The target was the CinA C-terminal domain-containing protein from Micrococcales, possibly shown as a single domain.

Target sequence: MTLAADLVAELTRRRLTVAVAESLTGGALVSELVSVPGASAVVRGGVVAYQTELKHTLLGVDAELLARHGPVHPDVAASMATGVRDRLAADGHPADIGLATTGVAGPDPQSGHEPGTVFVGLAVPGGVRVVSLSLTGDRQAIRNATVSESLAVLDRWLVETRE

Starting nanobody, the first reference: QVQLVESGGGSVQAGGSLRLSCAASGNILSFNTMGWFRQGPGKEREGVASINTESGFAYYTDSVKGRFTISQDNAKNTIYLQMNSLKPEDTAMYFCAGSIDKNIYYFFGGDYDYWGRGTQVTVSS

Predicted starting complex, target first:
């Protein structure tokens, strides 16, 4: 049983929906969740806002924030997670959870950040948090680790709120 | 050890304004995030506003957006919450909090590292 399968089962049990906003992971995060049979009950979808401007136009990330700090920043990850909940609303209902990734996969540094600098945003009922990651390896290793760590961030919140 | 002390609470009529202060005994830049939380009668504690002390970028829960403003004064090691257009549902004990975990930014929710004792805000109709 994969972590993604465990997450889909728990989200289904709690009747919680999740929307995904991705940059460096390029759709691999939402793909991992969608790979689970029954995911359509809980996964709203994903947005890949790969270019900096698209974080604003697709997800509503503040343009001043992006201009001042660039796309790899904890405030940007928080805003991507918050924004994707609303942007993937269904029947007027925002998703319950937003999960976002932004960072540097490499091999070259970007916006003053070394490869492996990643922020994972989680917007949930009652809270918004960002986890800062410092990952190692090549581009694909960093992207793969980001997917795994993002699922772990969601799992940690589900564990914290388990009755 | 850093202490957080809230002040400025009190009673006001609906539509009124209050400004809360949270003075830290140490440097507020040692926190990655500071914020205001509130707990109404019989309710769970909820986040109201937060600020990334490094960037100065502020975040608000929907129920206070446009009415409340968080700000920081680094020279005084103080954050503020300006509360305008107050409503009876804003009645709560208001808490200041700060997070020091450099790997996790808690904008709302979660287990902040330092908490004040709170200041009461009561809004009458």
């Amino acid at each position: 049983m994969t972590l993604a399968a465990d997450l889909v089962a728990e989200l289904t049990r709690r009747r919680l929906t999740v929307a995904v906003a991705e940059s460096l992971t390029g759709g691999a995060l939402v793909s991992e969740l969608v790979s689970v049979p029954g995911a359509s009950a809980v996964v709203r979808g994903g947005v890949v806002a790969y270019q900096t401007e698209l974080k604003h136009t697709l997800l509503g990330v503040d343009a001043e924030l992006l201009a001042r700090h660039g796309p790899v920043h904890p405030d940007v990850a928080a805003s991507m997670a918050t924004g994707v909940r609303d942007r993937l609303a269904a029947d007027g209902h925002p998703a319950d959870i937003g999960l976002a990734t932004t960072g540097v996969a490499g091999p070259d540094p970007q916006s003053g950040h070394e490869p492996g600098t990643v922020f994972v945003g989680l917007a949930v009922p009652g809270g918004v948090r960002v986890v800062s990651l410092s990952l190692t390896g090549d581009r694909q290793a960093i992207r793969n680790a980001t997917v795994s760590e993002s699922l772990a961030v969601l799992d940690r919140w589900l564990v914290e709120t388990r009755e | 050890q850093v202490q957080l002390v809230e002040s400025g609470g009190g009673s006001v009529q609906a539509g009124g304004s209050l400004r809360l202060s949270c003075a830290a005994s140490g440097n507020i830049l040692s926190f990655n995030t500071m914020g205001w939380f509130r707990q109404g009668p019989g309710k769970e504690r909820e986040g109201v506003a937060s600020i990334n002390t490094e960037s100065g970028f502020a975040y608000y829960t929907d129920s206070v957006k446009g009415r409340f403003t968080i700000s920081q004064d680094n020279a005084k090691n103080t954050i503020y919450l300006q509360m305008n257009s107050l409503k009876p549902e804003d009645t709560a004990m208001y808490f200041c909090a700060g997070s020091i975990d450099k790997n996790i930014y808690y904008f709302f929710g979660g287990d902040y590292d330092y908490w004040g004792r709170g200041t009461q805000v009561t809004v009458s109709s």

Every structure and every outcome described here was computed, not measured in a laboratory. Residues are numbered sequentially along each chain.

### Candidate 1: F57D/Y105F

F57D fell in CDR2, where the binder's Phe57 lay against target residues Asp62, Leu65 and Asp75. Y105F fell in CDR3, where the binder's Tyr105 met target Pro74 and Val130 and shared a backbone-to-backbone hydrogen bond with Val130. Against the reference, the starting design, this candidate came out far behind in the prediction, and neither mutation was kept. The new Asp57 sat near target Asp75, and two negative charges side by side probably repelled each other. Phe105 still met Pro74 and Val130, but the binder shifted and its Asn52 lost its hydrogen bond to Asp75. The pair was not separated, so neither mutation can be blamed alone.

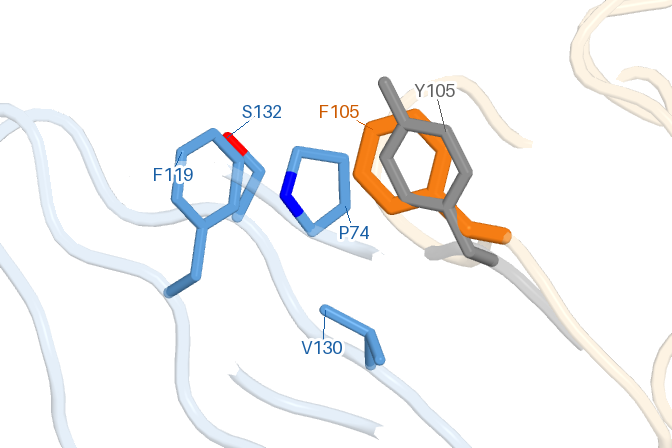
Close-up of Y105F near target residues Pro74, Phe119, Val130 and Ser132, with the old side chain in gray, the new one in orange and the target's residues in blue. Dashes in these pictures mark polar contacts in a single prediction; only those that persist from model to model count as bonds in the text.

### Candidate 2: Y59P/F108Q

In the reference, the binder's Tyr59 (CDR2) touched target Asp75 and hydrogen-bonded to it. The binder's Phe108 (CDR3) rested on target Gly127 and formed a backbone-to-backbone hydrogen bond with Val128. Together, Y59P and F108Q were predicted to diminish binding by a large margin, so the reference was unchanged. The model gave no placement reliable enough to read new contacts from. Both mutations removed an aromatic ring, which may have cost the binder contact surface, but that remains a guess.

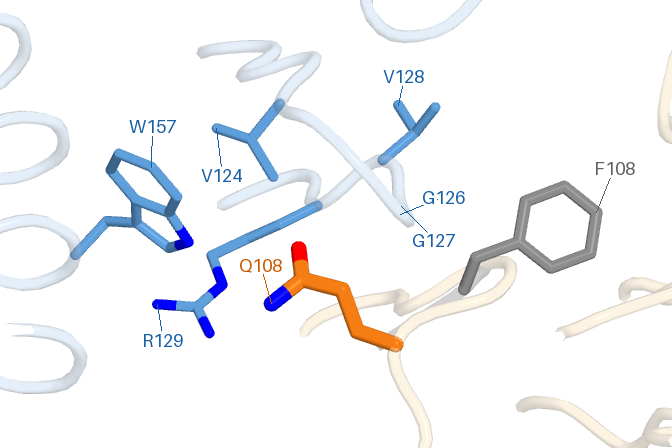
Close-up of F108Q, with target residues Val124, Gly126, Gly127, Val128, Arg129 and Trp157 drawn.

### Candidate 3: F57Y/Y105P/Y106F/F107Y

Four aromatic residues of the binder changed here. Phe57 met target Asp62, Leu65 and Asp75; Tyr105 met Pro74 and Val130; Tyr106 lay on Arg129; and Phe107 touched Ala78, Val128 and Val130. Tyr105 and Phe107 also made backbone-to-backbone hydrogen bonds, with Val130 and Val128 respectively. The combination was predicted to be strongly deleterious and was dropped. No dependable pose came out, so the contacts do not explain the result. Y105P was the least conservative of the four, since it removed both an aromatic ring and a hydroxyl, but its share of the loss is unknown.

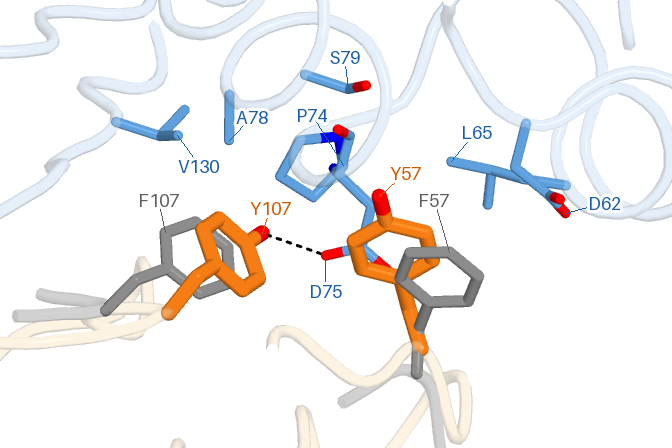
Close-up of F107Y and F57Y, with target residues including Asp62, Leu65, Asp75, Ala78 and Val130 drawn.

### Candidate 4: F57Y/Y59V

Both mutations lay in CDR2 of the binder, where Phe57 covered target Asp62, Leu65 and Asp75, and Tyr59 touched and hydrogen-bonded to Asp75. This candidate came out ahead of the reference in the prediction, and both mutations were carried forward. Tyr57 kept its contacts with Leu65 and Asp75, while Val59 turned to target Val128, a plausible match of two nonpolar side chains. The binder also shifted, bringing its Thr61 onto target Gly126 and its Asp62 into a salt bridge with target Arg85. The binder's Asn52 and Ser55 gave up some contact in exchange. The gain belongs to the pair, because neither mutation was tried alone.

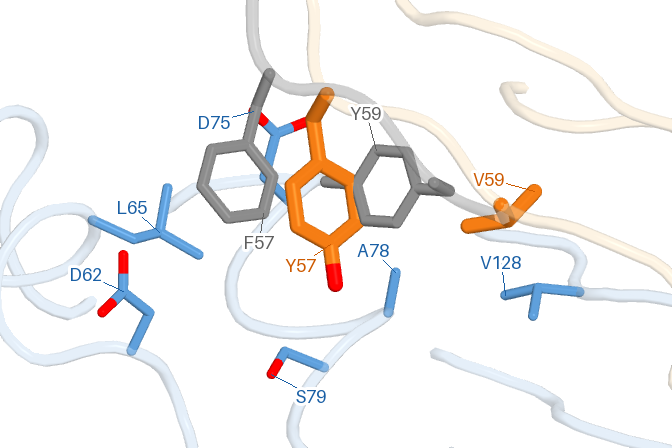
Close-up of F57Y and Y59V, with target residues Asp62, Leu65, Asp75, Ala78, Ser79 and Val128 drawn.

### Candidate 5: I104Y/F107M

These two CDR3 residues of the binder made only light contact in the new reference: Ile104 with target Arg129 and Val130, and Phe107 with target Val128. I104Y/F107M was predicted to boost binding, and it became the reference. Tyr104 now lay against target Arg129 and Val131 and hydrogen-bonded to Arg156, whereas Met107 still made only slight contact with Val128. The larger, more polar side chain at 104 may account for much of the gain, although the effect of F107M was not isolated.

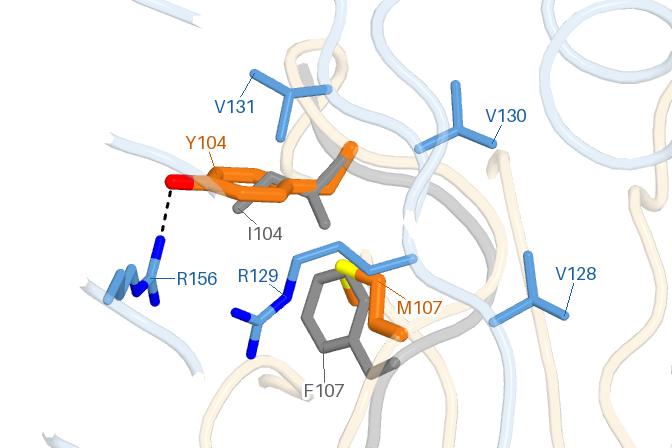
Close-up of I104Y and F107M, with target residues Val128, Arg129, Val130, Val131 and Arg156 drawn.

### Candidate 6: Y57D/F108I

The binder's Tyr57 touched target Leu65 and Asp75. Its Phe108 had by now settled among target Val124, Gly127, Val128, Arg129 and Trp157. Replacing them with aspartate and isoleucine left the candidate far behind the reference in the prediction, and neither change was retained. Asp57 made only marginal contact with target Pro74. Ile108 kept Gly127 and Val128, with a backbone-to-backbone hydrogen bond to the latter, but no longer reached the other three. The binder's Asp62 also lost its salt bridge with target Arg85. A likely factor was the negative charge placed in the neighborhood of target Asp75, as in candidate 1.

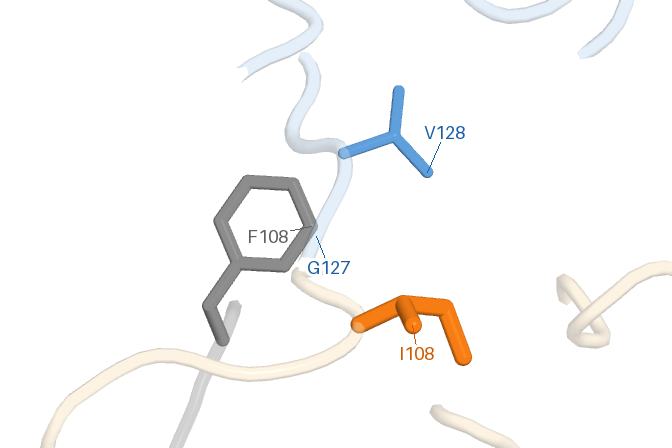
Close-up of F108I by target residues Gly127 and Val128, with the old binder laid onto the new pose.

### Candidate 7: N103D/Y104L/Y106P/G110K

All four mutations were in the binder's CDR3. Asn103 shared a backbone-to-backbone hydrogen bond with target Ser132. Tyr104 touched Arg129 and Val131 and hydrogen-bonded to Arg156. Tyr106 hydrogen-bonded to Asp75, covered Ala78, Val128 and Val130, and paired backbone to backbone with Arg129. Gly110 had no lasting contact. The set was predicted to be beneficial, and all four mutations entered the reference. Asp103 now hydrogen-bonded through its side chain to the backbone of Ser132, and Leu104 met target Pro74. Pro106 touched nothing steadily, but the neighboring Tyr105 gained a hydrogen bond to Asp75. Lys110 formed a salt bridge with target Glu160, a sensible pairing of opposite charges, though its share of the gain was not isolated.

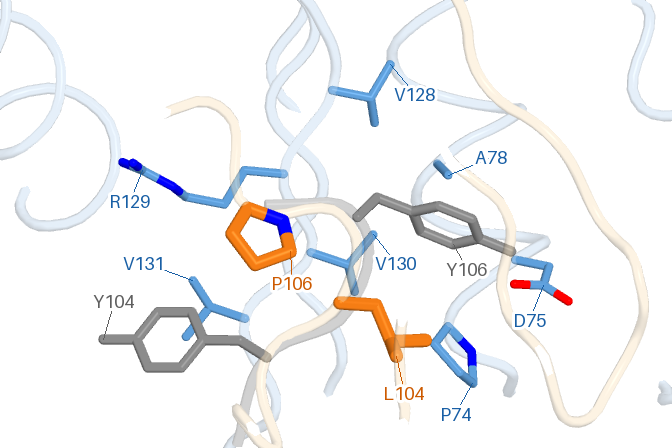
Close-up of Y104L and Y106P, with target residues including Pro74, Asp75, Val128, Arg129 and Val130 drawn.

### Candidate 8: Y57I/V59Y/P106Y/M107R

In the updated reference, the binder's Tyr57 met target Leu65, Asp75 and Ser79, and Val59 met Val128. Pro106 made no steady contact, while Met107 was surrounded by Val124, Gly127, Val128, Arg129 and Trp157. The four mutations together were predicted to be strongly deleterious, and the reference stood. Arg107 kept only faint contact with Val128 and Arg129, probably because a positive charge suits neither a nonpolar patch nor a neighboring arginine. Ile57 lost Ser79, Tyr59 moved to target Ala78, and Tyr106 reached Val128. The binder's Asp103 and Tyr105 lost their hydrogen bonds to Ser132 and Asp75.

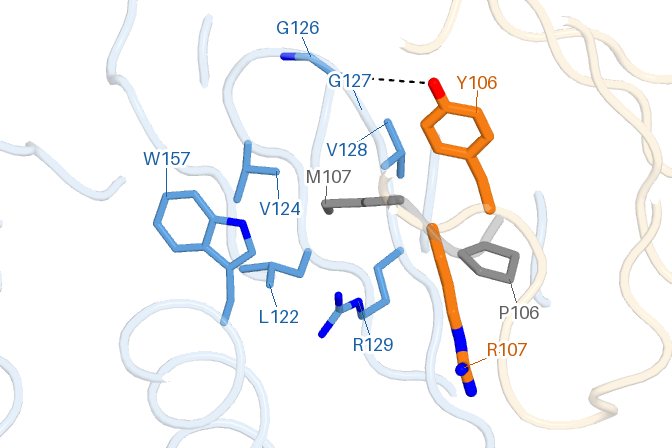
Close-up of M107R and P106Y, with target residues including Val124, Gly127, Val128, Arg129 and Trp157 drawn.

### Candidate 9: N52E/Y105R

Both of the binder residues changed here hydrogen-bonded to target Asp75: Asn52 from CDR2 and Tyr105 from CDR3, the latter also resting on Val130. N52E/Y105R came out far behind in the prediction and was not adopted. No trustworthy pose was available to show what replaced those contacts. Glutamate at 52 would bring a negative charge toward Asp75, a likely handicap, but the effect of Y105R cannot be separated from it.

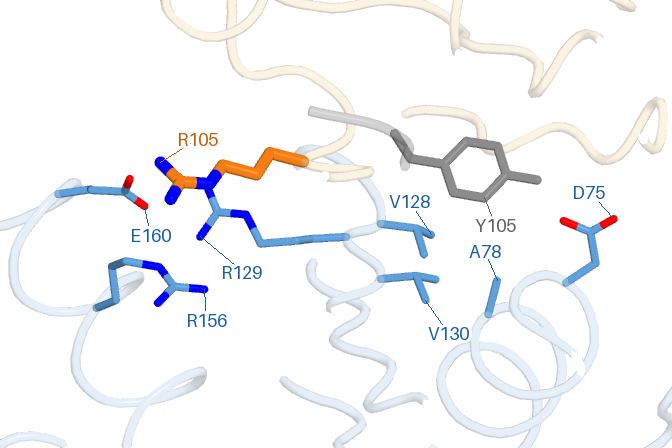
Close-up of Y105R, laid onto the earlier design's pose, with target residues including Asp75, Val128, Arg129 and Val130 drawn.

### Candidate 10: S55K/V59F/D103A/M107Y

The binder's Ser55 hydrogen-bonded to target Asp75, and its Val59 touched Val128. Asp103 lay on Val131 and hydrogen-bonded to the backbone of Ser132, while Met107 filled the area around Val124, Gly127, Val128, Arg129 and Trp157. Changing all four was predicted to diminish binding greatly, so none was carried forward. The pose was too uncertain to interpret. Alanine at 103 could not replace the aspartate side chain's hydrogen bond, which may have contributed.

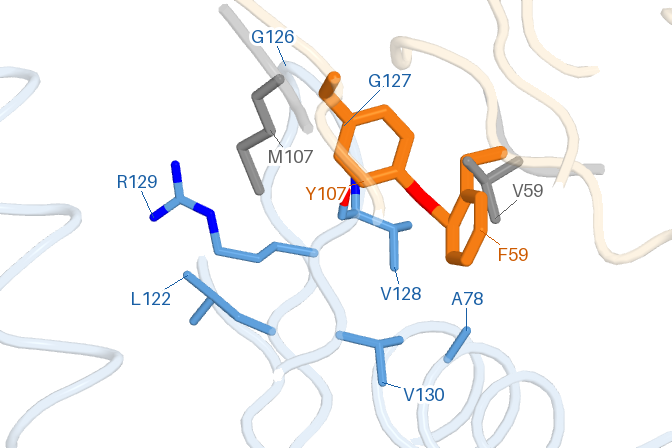
Close-up of M107Y and V59F, laid onto the earlier design's pose, with target residues including Ala78, Gly127, Val128 and Arg129 drawn.

### Candidate 11: Y57F/V59Y/D103I/Y105R

This candidate altered two CDR2 and two CDR3 residues of the binder. Tyr57 touched target Leu65, Asp75 and Ser79; Val59 touched Val128; Asp103 touched Val131 and hydrogen-bonded to the Ser132 backbone; and Tyr105 touched Val130 and hydrogen-bonded to Asp75. The prediction placed it far behind the reference, which remained in force. Again there was no reliable pose. Isoleucine at 103 lacks the polar group that reached Ser132, one possible cause among four changes.

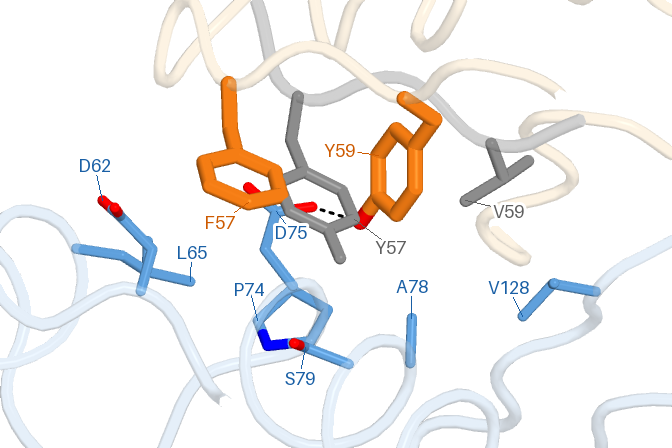
Close-up of Y57F and V59Y, with target residues including Leu65, Asp75, Ala78, Ser79 and Val128 drawn.

### Candidate 12: V59M/F108R

The binder's Val59 met target Val128, and its Phe108 now lay on target Glu160 and Thr161. V59M/F108R was predicted to be heavily deleterious, and the reference kept valine and phenylalanine. Met59 held on to Val128 and added Ala78, so this swap looked mild in the model. Arg108, by contrast, sat close to target Arg129, where like charges probably repelled. That points toward F108R as the costlier change without proving it.

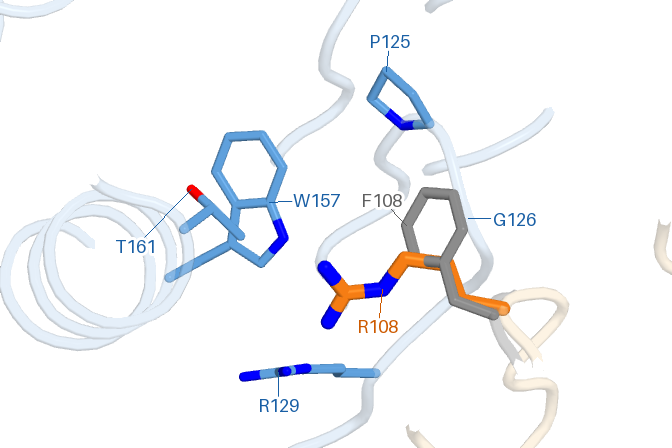
Close-up of F108R near target residues Pro125, Gly126, Arg129, Trp157 and Thr161, with the old binder laid onto the new pose.

### Candidate 13: L104Y/Y105P/P106G/M107F

Four consecutive CDR3 residues of the binder changed. Leu104 met target Pro74 and paired backbone to backbone with Val130. Tyr105 touched Val130 and hydrogen-bonded to Asp75. Pro106 had no steady partner, and Met107 contacted Val124, Gly127, Val128, Arg129 and Trp157. The set came out far behind in the prediction and was set aside. With no dependable pose, its contacts explain nothing directly. Proline at 105 lacks the tyrosine hydroxyl, so losing the Asp75 hydrogen bond is a reasonable suspicion.

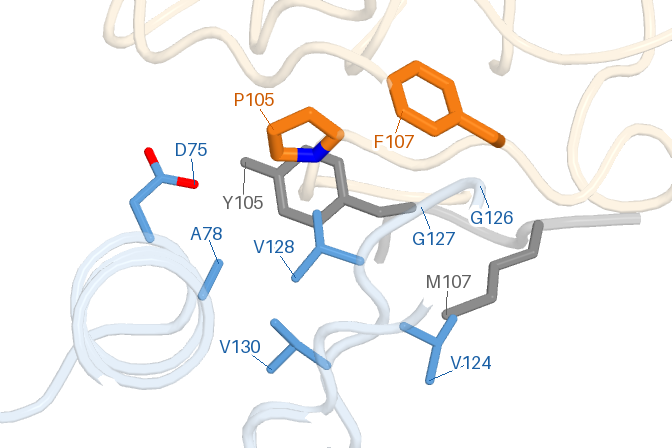
Close-up of M107F and Y105P, with target residues including Asp75, Ala78, Gly127, Val128 and Val130 drawn.

### Candidate 14: L104Y/Y105P/P106F/M107Y

The same four binder positions changed again, starting from the same contacts, but with phenylalanine at 106 and tyrosine at 107. Binding was predicted to diminish sharply, and the reference did not move. This time a pose could be read. Tyr104 touched target Arg129 and Val130 and hydrogen-bonded to Arg129, but Pro105 had no steady contact and Phe106 only a slight one with Val130. Tyr107 kept just Val128 of the five residues Met107 had touched. The new bond at 104 apparently did not make up for these losses.

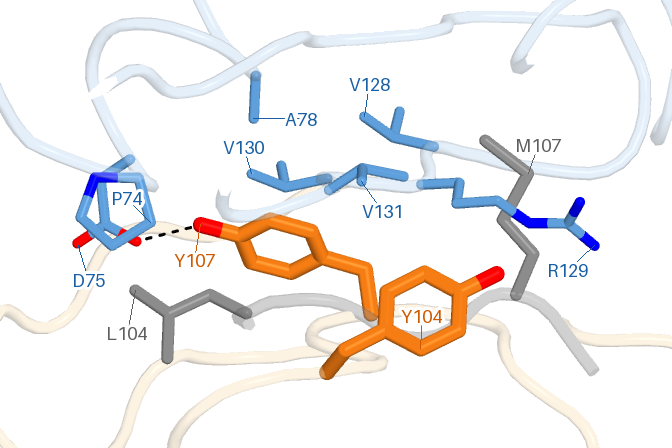
Close-up of M107Y and L104Y near target residues including Pro74, Val128, Arg129 and Val130, with the old binder laid onto the new pose.

### Candidate 15: D103G/Y105F

The binder's Asp103 touched target Val131 and hydrogen-bonded to the Ser132 backbone, and its Tyr105 touched Val130 and hydrogen-bonded to Asp75. Together, D103G and Y105F were predicted to be strongly deleterious, and both were rejected. Gly103 made only light contact with Val130, while Phe105 lay on Ala78 and Val130. Nonpolar contact at 105 therefore survived, but both hydrogen bonds were gone, which probably explains part of the loss.

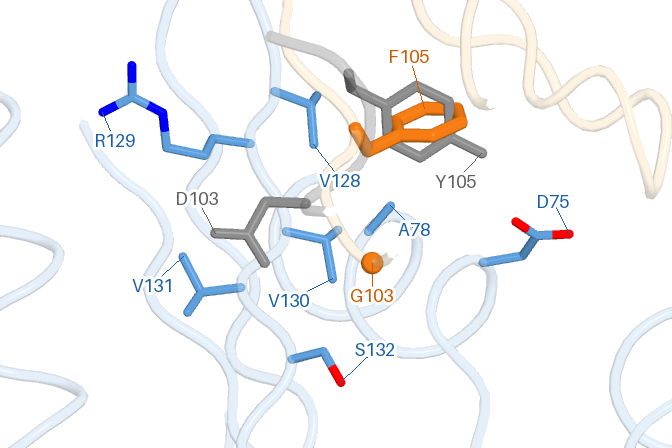
Close-up of Y105F and D103G, with target residues including Asp75, Ala78, Val130, Val131 and Ser132 drawn.

### Candidate 16: Y105L/F108H

The binder's Tyr105 hydrogen-bonded to target Asp75 and touched Val130, while its Phe108 lay on Glu160 and Thr161. Y105L/F108H came out far behind the reference in the prediction and was not carried forward. The pose was unreliable, so new contacts cannot be given. Leucine is nonpolar and could not have kept the side-chain hydrogen bond to Asp75, a plausible but unconfirmed part of the cause.

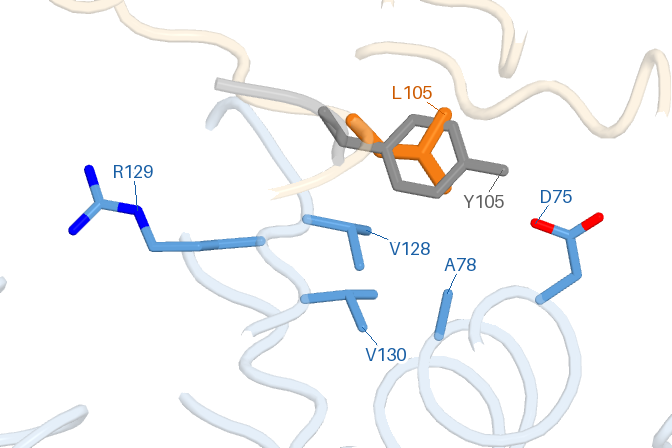
Close-up of Y105L, with target residues Asp75, Ala78, Val128, Arg129 and Val130 drawn.

### Candidate 17: Y57F/Y105I

The binder's Tyr57 touched target Leu65, Asp75 and Ser79, and its Tyr105 touched Val130 and hydrogen-bonded to Asp75. The pair was predicted to diminish binding by a wide margin, leaving the reference as it was. No pose was firm enough to describe. Both mutations removed a hydroxyl from the neighborhood of polar Asp75, which may have mattered.

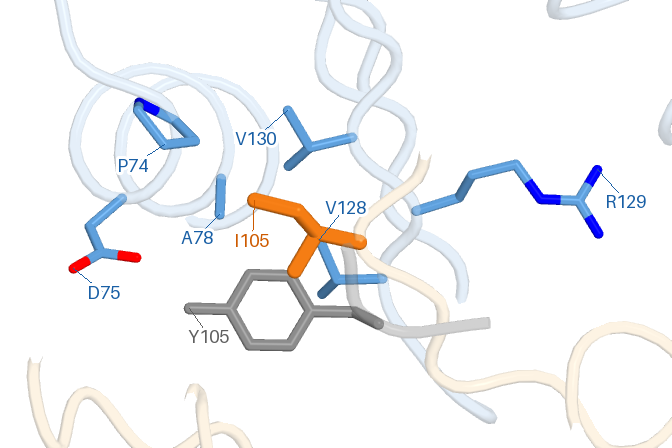
Close-up of Y105I, with target residues including Pro74, Asp75, Ala78 and Val130 drawn.

### Candidate 18: Y105I/M107F

The binder's Tyr105 again supplied its hydrogen bond to target Asp75 and contact with Val130, and Met107 its contacts with Val124, Gly127, Val128, Arg129 and Trp157. Y105I/M107F was predicted to be strongly deleterious and was discarded. Ile105 met Pro74 and Val130, and Phe107 met Asp75, Ala78, Val128 and Val130; each also made a backbone-to-backbone hydrogen bond, with Val130 and Val128 respectively. However, the binder shifted, and its Val59 and Thr61 lost Val128 and Gly126. Missing polarity at 105 may have contributed, but the many surviving contacts do not fully explain so large a drop.

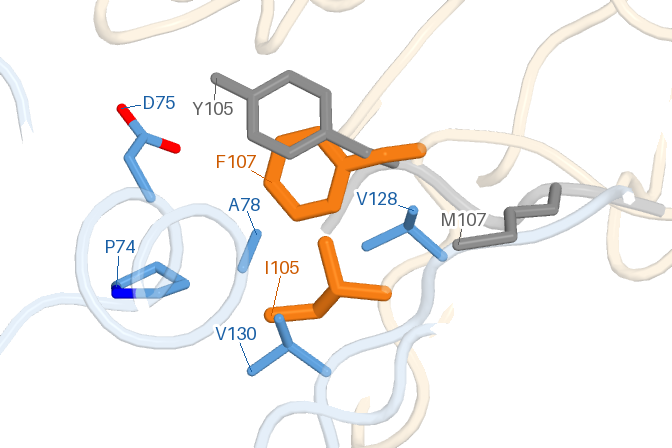
Close-up of M107F and Y105I near target residues Pro74, Asp75, Ala78, Val128 and Val130, with the old binder laid onto the new pose.

### Overall best and what the target favors

The best design overall was candidate 7, predicted to bind far better than the starting nanobody. It carried F57Y, Y59V, N103D, I104L, Y106P, F107M and G110K.

Final design: QVQLVESGGGSVQAGGSLRLSCAASGNILSFNTMGWFRQGPGKEREGVASINTESGYAVYTDSVKGRFTISQDNAKNTIYLQMNSLKPEDTAMYFCAGSIDKDLYPMFGKDYDYWGRGTQVTVSS

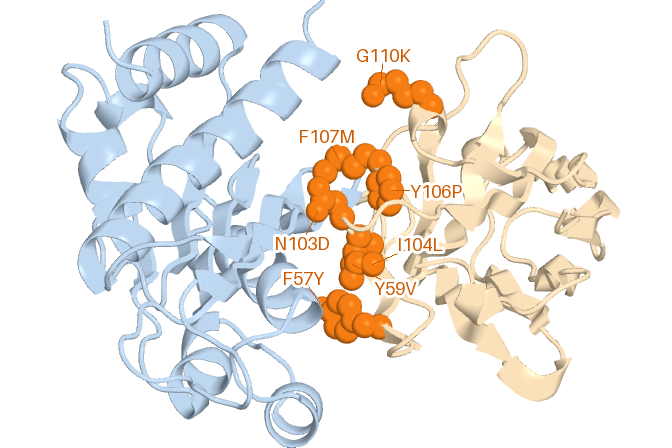
The whole final complex, with the target in pale blue, the binder in pale orange and the side chains that differ from the start as orange spheres.

The predictions favored a binder that surrounds target Asp75 with polar but uncharged groups. In the final model, Asn52, Ser55 and Tyr105 all hydrogen-bonded to it, and Tyr57 lay alongside. Aspartate at 57 fell far behind in both of its trials, as did glutamate at 52 in its one. Tyrosine at 105 looked hardest to replace: phenylalanine, proline, arginine, leucine and isoleucine all appeared only in losing candidates, though always with other mutations.

Around target Val128, the predictions favored compact or flexible nonpolar side chains, valine at 59 and methionine at 107. Aromatic replacements at either position, and arginine at 107, lost in combination. Phenylalanine at 108 was also worth keeping, since glutamine, isoleucine, arginine and histidine all accompanied large losses. Positive charge near target Arg129 is best avoided.

At the edges, aspartate at 103 suited the Ser132 backbone, and lysine at 110 suited Glu160, although the lysine was tried only once. Leucine at 104 and proline at 106 belonged to the best combination, but their separate value is unknown. Because every candidate combined mutations, these are preferences to test singly, not settled rules.